Nanobody swaps against a bacterial haloacid dehalogenase

An aspartate in a short loop is the landmark of this site on a bacterial haloacid dehalogenase, with a largely hydrophobic helical patch on one side and a strand on the other. Nothing here was measured: the structures and every verdict on binding came from computation.

Target sequence: MNFLYDIGRVLLDFDFESSLSRLLPADCVNPRARLERLLERKDDFEAGKIEADAYIEWALGVMGSGASADQFRDAWRSIFTPNEPMWECVRELSAKGHRLILFSNINSIHCPWIFEKYPEFSLFDGAVLSYEVGTIKPQAEIYKHAFDAHRLDPGSTLYIDDLPENIAAGRAHGLHCWQYDLRDHESFEHWLGNFDL

Starting nanobody: EVQLVESGGGTVQPGGSLRLSCEVSGTFLFIKVMGWDRQAPGKQRELVATITVNGNTNYADSVKGRFAISRDKDKNTVYLEMNNLKPEDTAVYYCDVDYIESETGERIRSWGQGTQVTVSS

Structure prediction before any mutation:
């Protein structure tokens, strides 16, 4: 079987707010609201339209932060926690010879870092990464790219993602989709058991 | 794309030892497997040894116990320590790498130019 795997809230959990809040000025009145402004350019950054250094400079400006670019990089990178139940599943699927493809909206700071930090990503057989492709989920373009680049038949491909809009798009393309919830890995295992794997 | 730079080949007497190395450079998302193949004159290329990023090794039966594959994870370099060499080990040895290409995300396997190992009888 072929698998399309999201990274965020499927393979790695993350909390950028907790990590980045330490870079805010001490007199910041509404830290959460200020950090939420970083989402204003998130889609363009994940689409590869903004270089890493330009995003960092802009983000520090929005935060009103006196931190250096290196301090921002460290905080931006230090957000991840592996989802061990899913990594156990990935190891089993790989050992059985299933084909595993990463399918992620991700930026040019996170992607090289996570591959360096988490060597188990080497269990994957390919990748579709939004910042390299130039488009993001749930846009149809990135799904069509994934099918063409990796010669995937949607009718024989399982897709795991946590976001409902991404799952809706996956179903519209004929994928067998599961909307993953980190707090309920067992339901995913039951769904997966319906396939002859 | 990647570039593979092999070294360490040469001529030894039976029972001797050699250490091959291969440095992988260039652009890639991640390496899956590194290894060595060999091809003796008039024979088909055969797998000698592989090592995964997690350190799992595999060897051809003909070299088990005599050859040891290892890697330097910081330098993307793979080594083949060849001990108790026999005339039948005479071959061109090719470094190989199985990796995910940076721009395409596709799985690619690449080989080096090869280095000659000769065990004189």
């Amino acid at each position: 079987m072929n698998f399309l795997y999201d990274i965020g809230r499927v393979l790695l959990d993350f909390d950028f707010e907790s990590s980045l809040s330490r870079l805010l000025p001490a007199d910041c009145v509404n830290p959460r609201a200020r950090l939420e402004r970083l989402l204003e350019r998130k889609d363009d950054f994940e689409a590869g339209k903004i270089e890493a250094d330009a995003y960092i400079e802009w983000a520090l400006g929005v935060m009103g932060s006196g931190a250096s670019a290196d301090q921002f990089r460290d905080a931006w990178r230090s957000i991840f926690t592996p989802n061990e139940p899913m990594w156990e599943c990935v190891r089993e699927l790989s050992a059985k010879g299933h084909r595993l493809i990463l399918f992620s909206n991700i930026n040019s700071i996170h992607c090289p870092w996570i591959f360096e930090k988490y060597p188990e990503f080497s269990l994957f057989d390919g990748a579709v990464l939004s910042y390299e492709v130039g488009t993001i989920k749930p846009q149809a373009e990135i799904y069509k790219h994934a099918f063409d680049a990796h010669r995937l038949d949607p009718g024989s491909t399982l897709y795991i993602d946590d976001l409902p809009e991404n799952i809706a798009a996956g179903r519209a393309h004929g994928l067998h989709c599961w909307q993953y919830d980190l707090r309920d890995h067992e339901s995913f295992e039951h769904w997966l058991g319906n396939f002859d794997l | 794309e990647v570039q593979l730079v092999e070294s360490g080949g040469g001529t030894v007497q039976p029972g001797g030892s050699l250490r091959l190395s291969c440095e992988v450079s260039g652009t890639f998302l991640f390496i899956k497997v590194m290894g060595w193949d060999r091809q003796a004159p008039g024979k088909q290329r055969e797998l000698v040894a592989t090592i995964t990023v997690n350190g799992n090794t595999n060897y051809a039966d003909s070299v088990k116990g005599r050859f040891a594959i290892s890697r330097d994870k910081d330098k993307n370099t793979v080594y083949l320590e060849m001990n108790n060499l026999k005339p039948e080990d005479t071959a061109v040895y090719y470094c190989d790498v199985d990796y995910i290409e940076s721009e395409t995300g596709e799985r690619i396997r690449s080989w080096g130019q090869g280095t000659q190992v000769t065990v004189s009888s």

Numbering runs sequentially along each chain, without an antibody scheme. In the starting model, the nanobody's K32 (CDR1) and R107 (CDR3) both formed salt bridges with that aspartate, target D125. Its L29 and F30 lay against target F115, and its G105 paired with the strand at target A127.

1. The first mutant was N54L/N58K/I100V. In CDR2, N54 had grazed target P119, E120 and S122, and N58 had no lasting contact; in CDR3, I100 had rested on target D125 and G126. Predicted binding was improved, and this became the best design so far. L54 packed against target P119, E120 and L123, K58 stayed uninvolved, and V100 kept only G126. Leucine plausibly suited the hydrophobic proline and leucine, though the three swaps were not separated here.

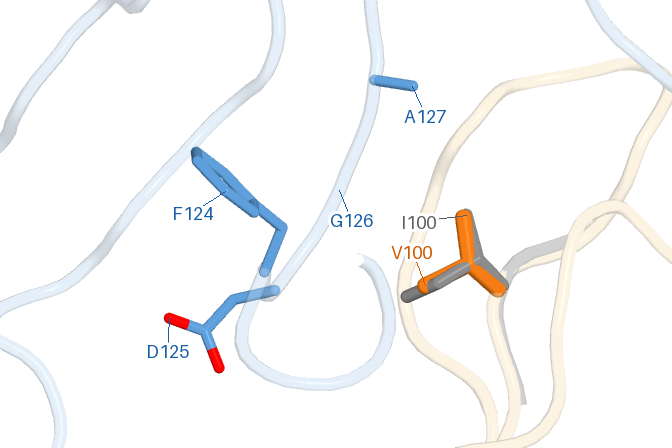
I100V beside target F124, D125, G126 and A127, with the old side chain gray, the new one orange and the target's residues blue. The close-ups each come from a single predicted structure, whose polar contacts are dashed; the text follows the consensus of the predictions, so the two can differ.

2. S102W/G105Y changed two CDR3 residues: S102 had brushed target E132, and G105 had made a backbone-to-backbone hydrogen bond with target A127. Predicted affinity decreased sharply. W102 only skimmed target Y131 and E132, while Y105 kept the backbone bond, packed on A127, L129 and E132, and hydrogen-bonded to E132. These added contacts did not explain the loss.

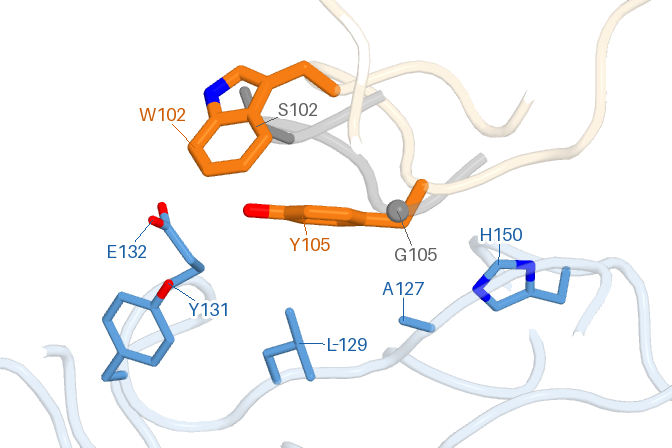
G105Y and S102W with target A127, L129, Y131, E132 and H150.

3. G105V/R107G replaced the glycine paired with target A127 and the arginine that lay against target D125 and neutralized it. The calculation strongly disfavored the pair. No reliable pose emerged; losing the charge and putting a branched side chain against the strand could each have contributed.

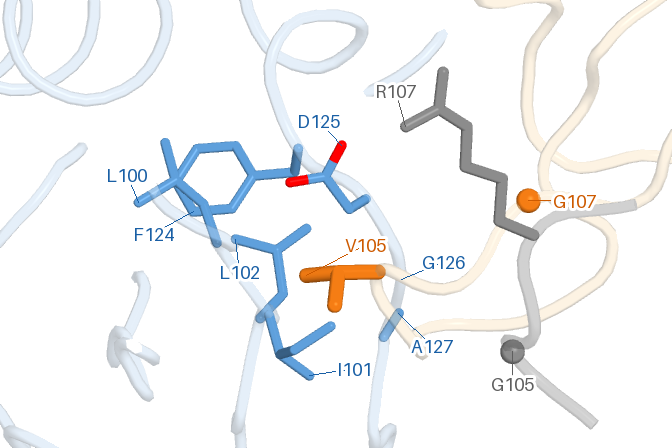
G105V and R107G, overlaid on the earlier pose, near target F124, D125, G126 and A127.

4. L29F swapped a CDR1 leucine that had nestled against target F115 and L129. It was predicted to impair binding severely. The nanobody could no longer be placed with confidence, suggesting that a rigid ring fitted this hydrophobic spot less well than leucine.

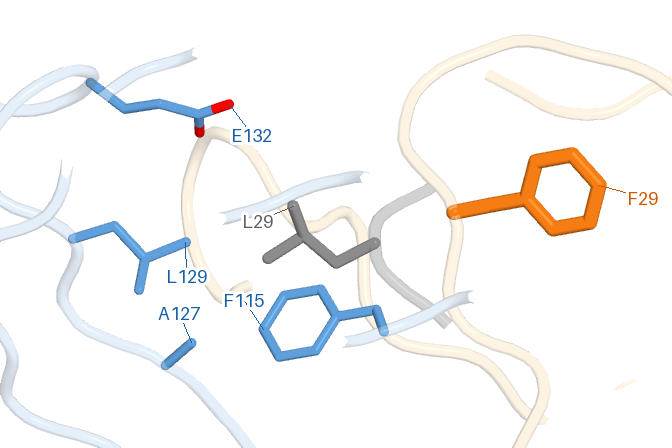
L29F, overlaid on the earlier pose, with target F115, A127, L129 and E132.

5. L29F/V53I/G105D touched all three CDRs. L29 had contacted target F115 and L129, V53 target P119 and S122, and G105 the backbone of target A127. Predicted binding was greatly reduced, with no dependable pose. L29F alone had done as much, so little could be learned about the other swaps.

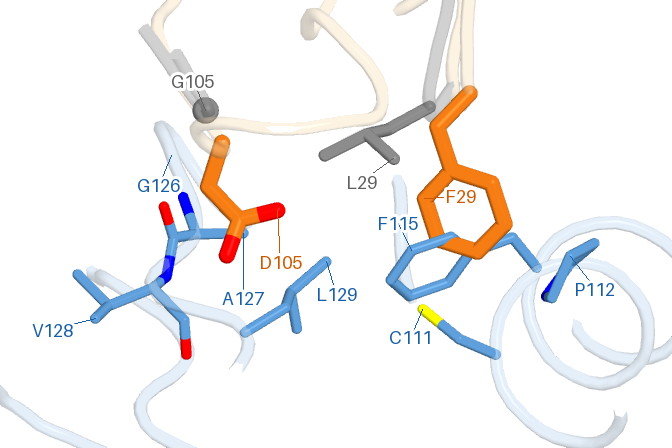
L29F and G105D, overlaid on the earlier pose, near target F115, G126, A127 and L129.

6. In I31F/S102A/G105H, the old I31 and S102 had only glancing contact with target S122 and E132, respectively, while G105 bonded to target A127. The mutant was expected to hurt binding badly. F31 and A102 remained marginal, and H105 kept the backbone bond while packing on target A127, L129 and E132. The contacts offered no cause, though a side chain at 105 was again involved.

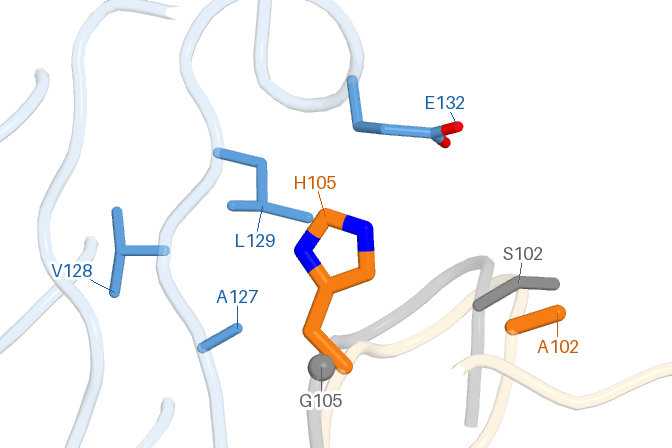
G105H and S102A beside target A127, V128, L129 and E132.

7. R107Y exchanged the arginine salt-bridged to target D125 for an aromatic residue. Predicted affinity decreased steeply, and no trustworthy pose was found. Tyrosine offers bulk and a hydroxyl, but it probably could not stand in for a positive charge beside the carboxylate.

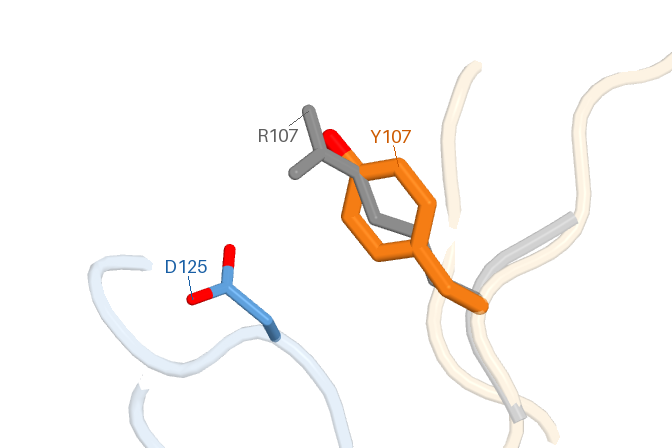
R107Y, overlaid on the earlier pose, with target D125.

8. R107S put a small polar residue in place of the same partner of target D125. This was heavily disfavored by the calculation. S107 made no persistent contact, and the nanobody's K32 lost its packing on target F124 and its hydrogen bond to the S122 backbone. With large and small neutral replacements both faring poorly, arginine's charge and reach seemed the likely requirement.

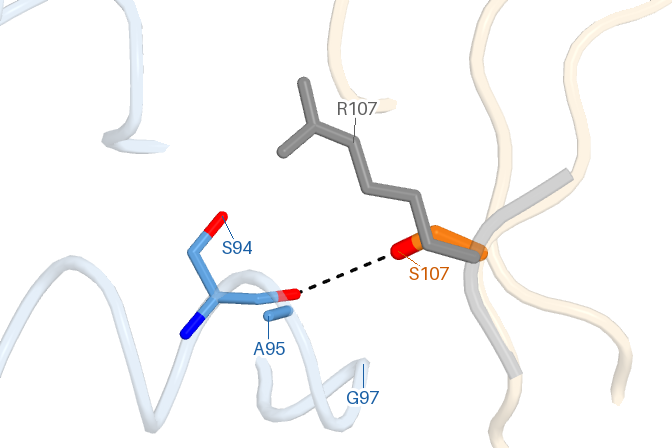
R107S, with the old binder overlaid on the new pose, near target S94, A95 and G97.

9. V100I restored the original isoleucine where valine had touched only target G126. Predicted affinity increased, making this the best design so far. I100 again covered both D125 and G126, and the nanobody's E103 gained a backbone hydrogen bond to target E132. The extra carbon probably filled the space over the loop, implying that the first mutant's gain had come from position 54 or 58.

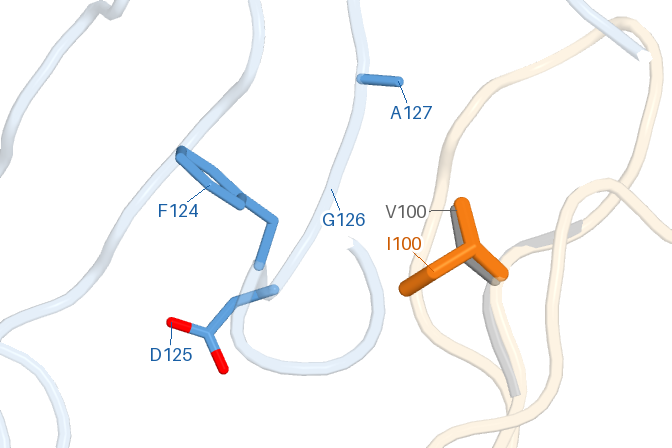
V100I beside target F124, D125, G126 and A127.

10. G105N changed only the glycine bonded to the backbone of target A127. Predicted binding was reduced. N105 kept that bond, packed on A127 and hydrogen-bonded to target E132, but the nanobody's E103 lost its own bond to E132. Even a modest side chain may have disturbed the shape of CDR3.

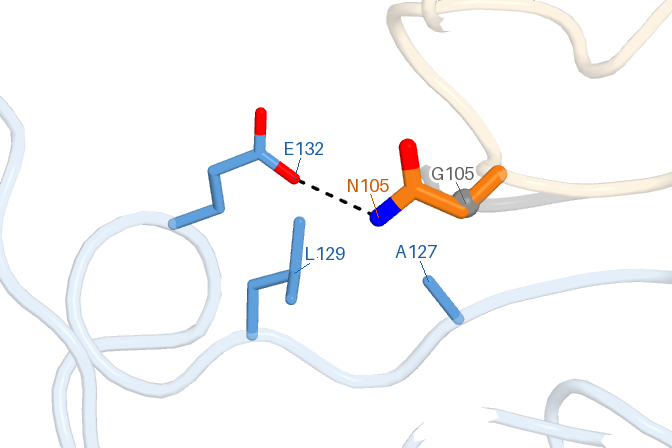
G105N with target A127, L129 and E132.

11. K32I/R107Y replaced both salt-bridge partners of target D125. K32 had also packed on F124 and D125 and hydrogen-bonded to the backbone of target S122, L123 and F124. The pair was predicted to impair binding drastically, and gave no credible pose. Isoleucine cannot make lysine's polar contacts, but R107Y had been very damaging alone, so the cost of K32I remained unknown.

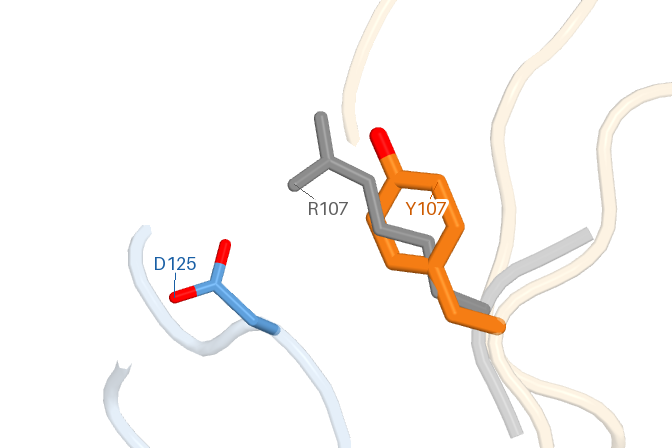
R107Y, overlaid on the earlier pose, next to target D125.

12. V53W/I100T altered the valine resting on target S122 and the isoleucine covering target D125 and G126. Predicted affinity decreased by a wide margin. The nanobody adopted a different pose, with W53 against target F115, S122 and F124 and hydrogen-bonded to the backbone of the latter two, while T100 merely grazed target R99. Tryptophan's bulk, the loss of isoleucine's packing, or both may have driven the shift.

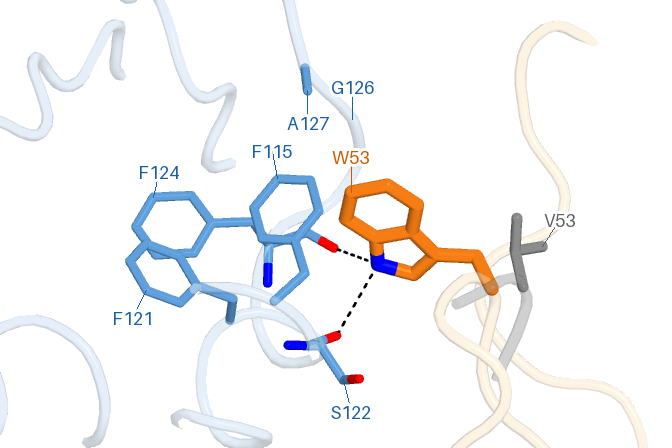
V53W, with the old binder overlaid on the new pose, among target F115, F121, S122 and F124.

13. L54Q put an amide where leucine had packed on target P119 and L123. The swap was expected to hurt considerably. Q54 hydrogen-bonded to S122 and the P119 backbone but gave up the packing; the E103 bond to target E132 and R107's packing on target D125 also disappeared. Hydrogen bonds that compete with water were apparently a poor trade for hydrophobic contact.

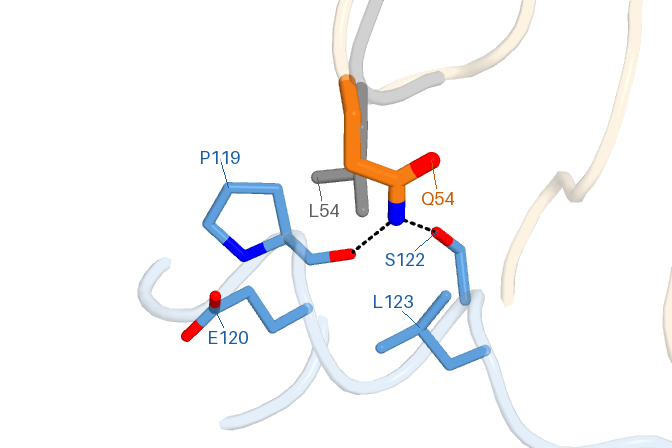
L54Q beside target P119, E120, S122 and L123.

14. L54R/I100V/G105R changed the residues contacting target P119 and L123, D125 and G126, and A127, respectively. The calculation disfavored it strongly and produced no convincing pose. All three positions had preferred their existing residues in single swaps, so the blame could not be assigned to one.

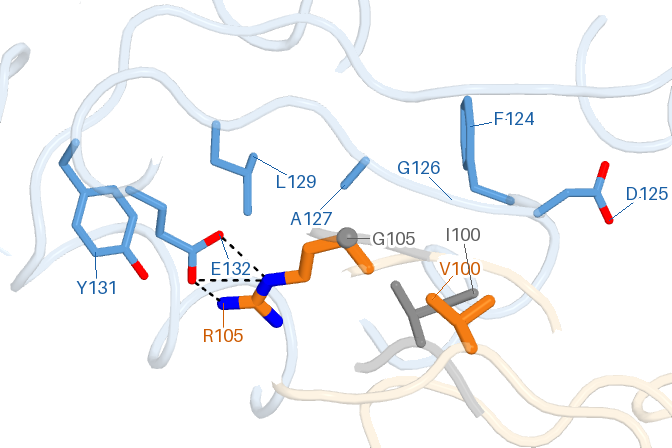
G105R and I100V with target D125, G126, A127, L129 and E132.

15. G105Y, this time alone, replaced the glycine paired with target A127. Predicted binding was much reduced. Y105 kept the backbone bond, packed on A127, L129 and E132 and hydrogen-bonded to E132, and the nanobody's E106 gained a salt bridge with target R151. However, L29 lost target L129, and E103 lost its bond to E132. The ring probably crowded its neighbors, or the loop needed glycine's backbone freedom.

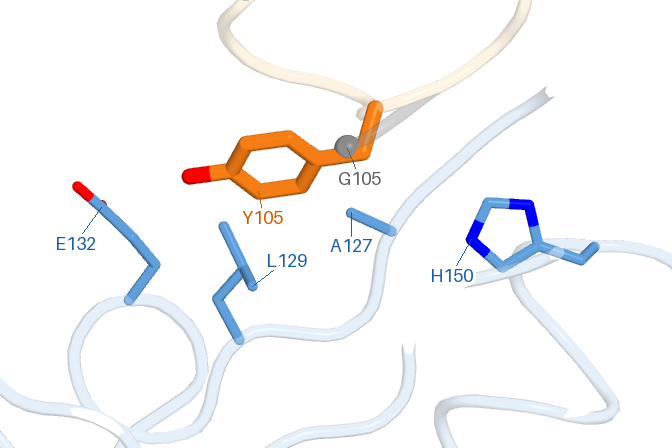
G105Y near target A127, L129, E132 and H150.

16. V33S/E103G changed a CDR1 valine with no regular target contact and the glutamate whose backbone bonded to target E132. The calculation favored the mutant, and both swaps were kept. S33 stayed clear of the target and G103 retained the bond. V53 regained packing on target P119, while K32 lost its bond to the L123 backbone and R107 its packing on D125. Removing a negative charge near E132 may have eased repulsion, but neither swap was tested alone.

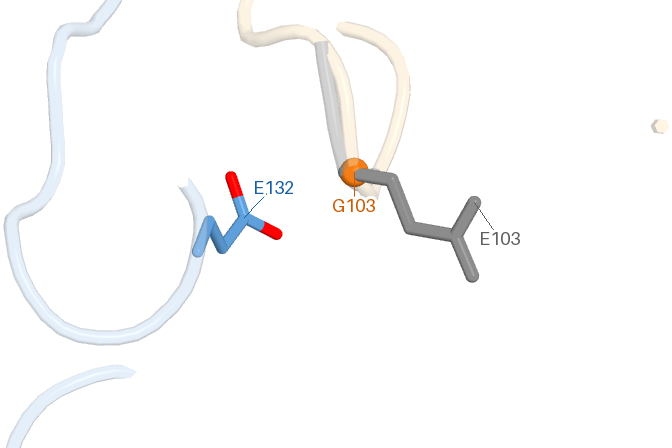
E103G beside target E132.

That mutant was the overall best, carrying V33S/N54L/N58K/E103G relative to the start. Its interface was modelled with confidence, and its predicted binding was greatly improved over the starting nanobody's.

Final nanobody: EVQLVESGGGTVQPGGSLRLSCEVSGTFLFIKSMGWDRQAPGKQRELVATITVLGNTKYADSVKGRFAISRDKDKNTVYLEMNNLKPEDTAVYYCDVDYIESGTGERIRSWGQGTQVTVSS

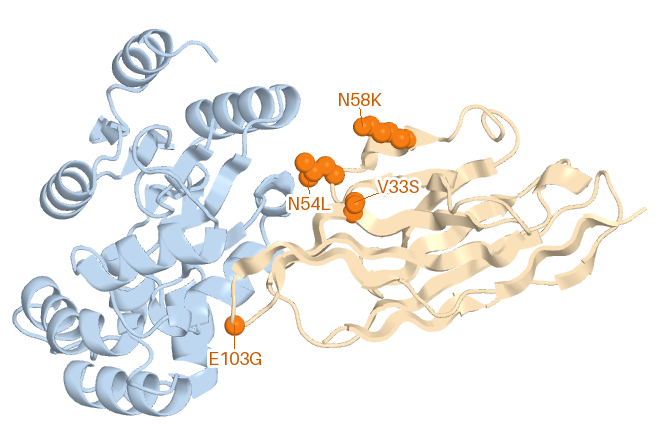
The whole final complex, with the target pale blue, the nanobody pale orange and the side chains that differ from the start as orange spheres.

The predictions favored a binder that met target D125 with positive charges, arginine at 107 and lysine at 32, although only the arginine was tested alone. They favored aliphatic packing around that center: leucine at 29 on target F115 and L129, leucine at 54 on P119 and L123, and isoleucine at 100 over D125 and G126. F30, never varied, covered target F115, F121, S122 and F124, and V53 sat on P119 and S122.

Along the strand, the preferred design used backbone hydrogen bonds, from G105 to target A127 and from position 103 to target E132. The calculations argued against a ring at 29, a polar residue at 54, a neutral one at 107 and every side chain tried at 105, even those that added contacts.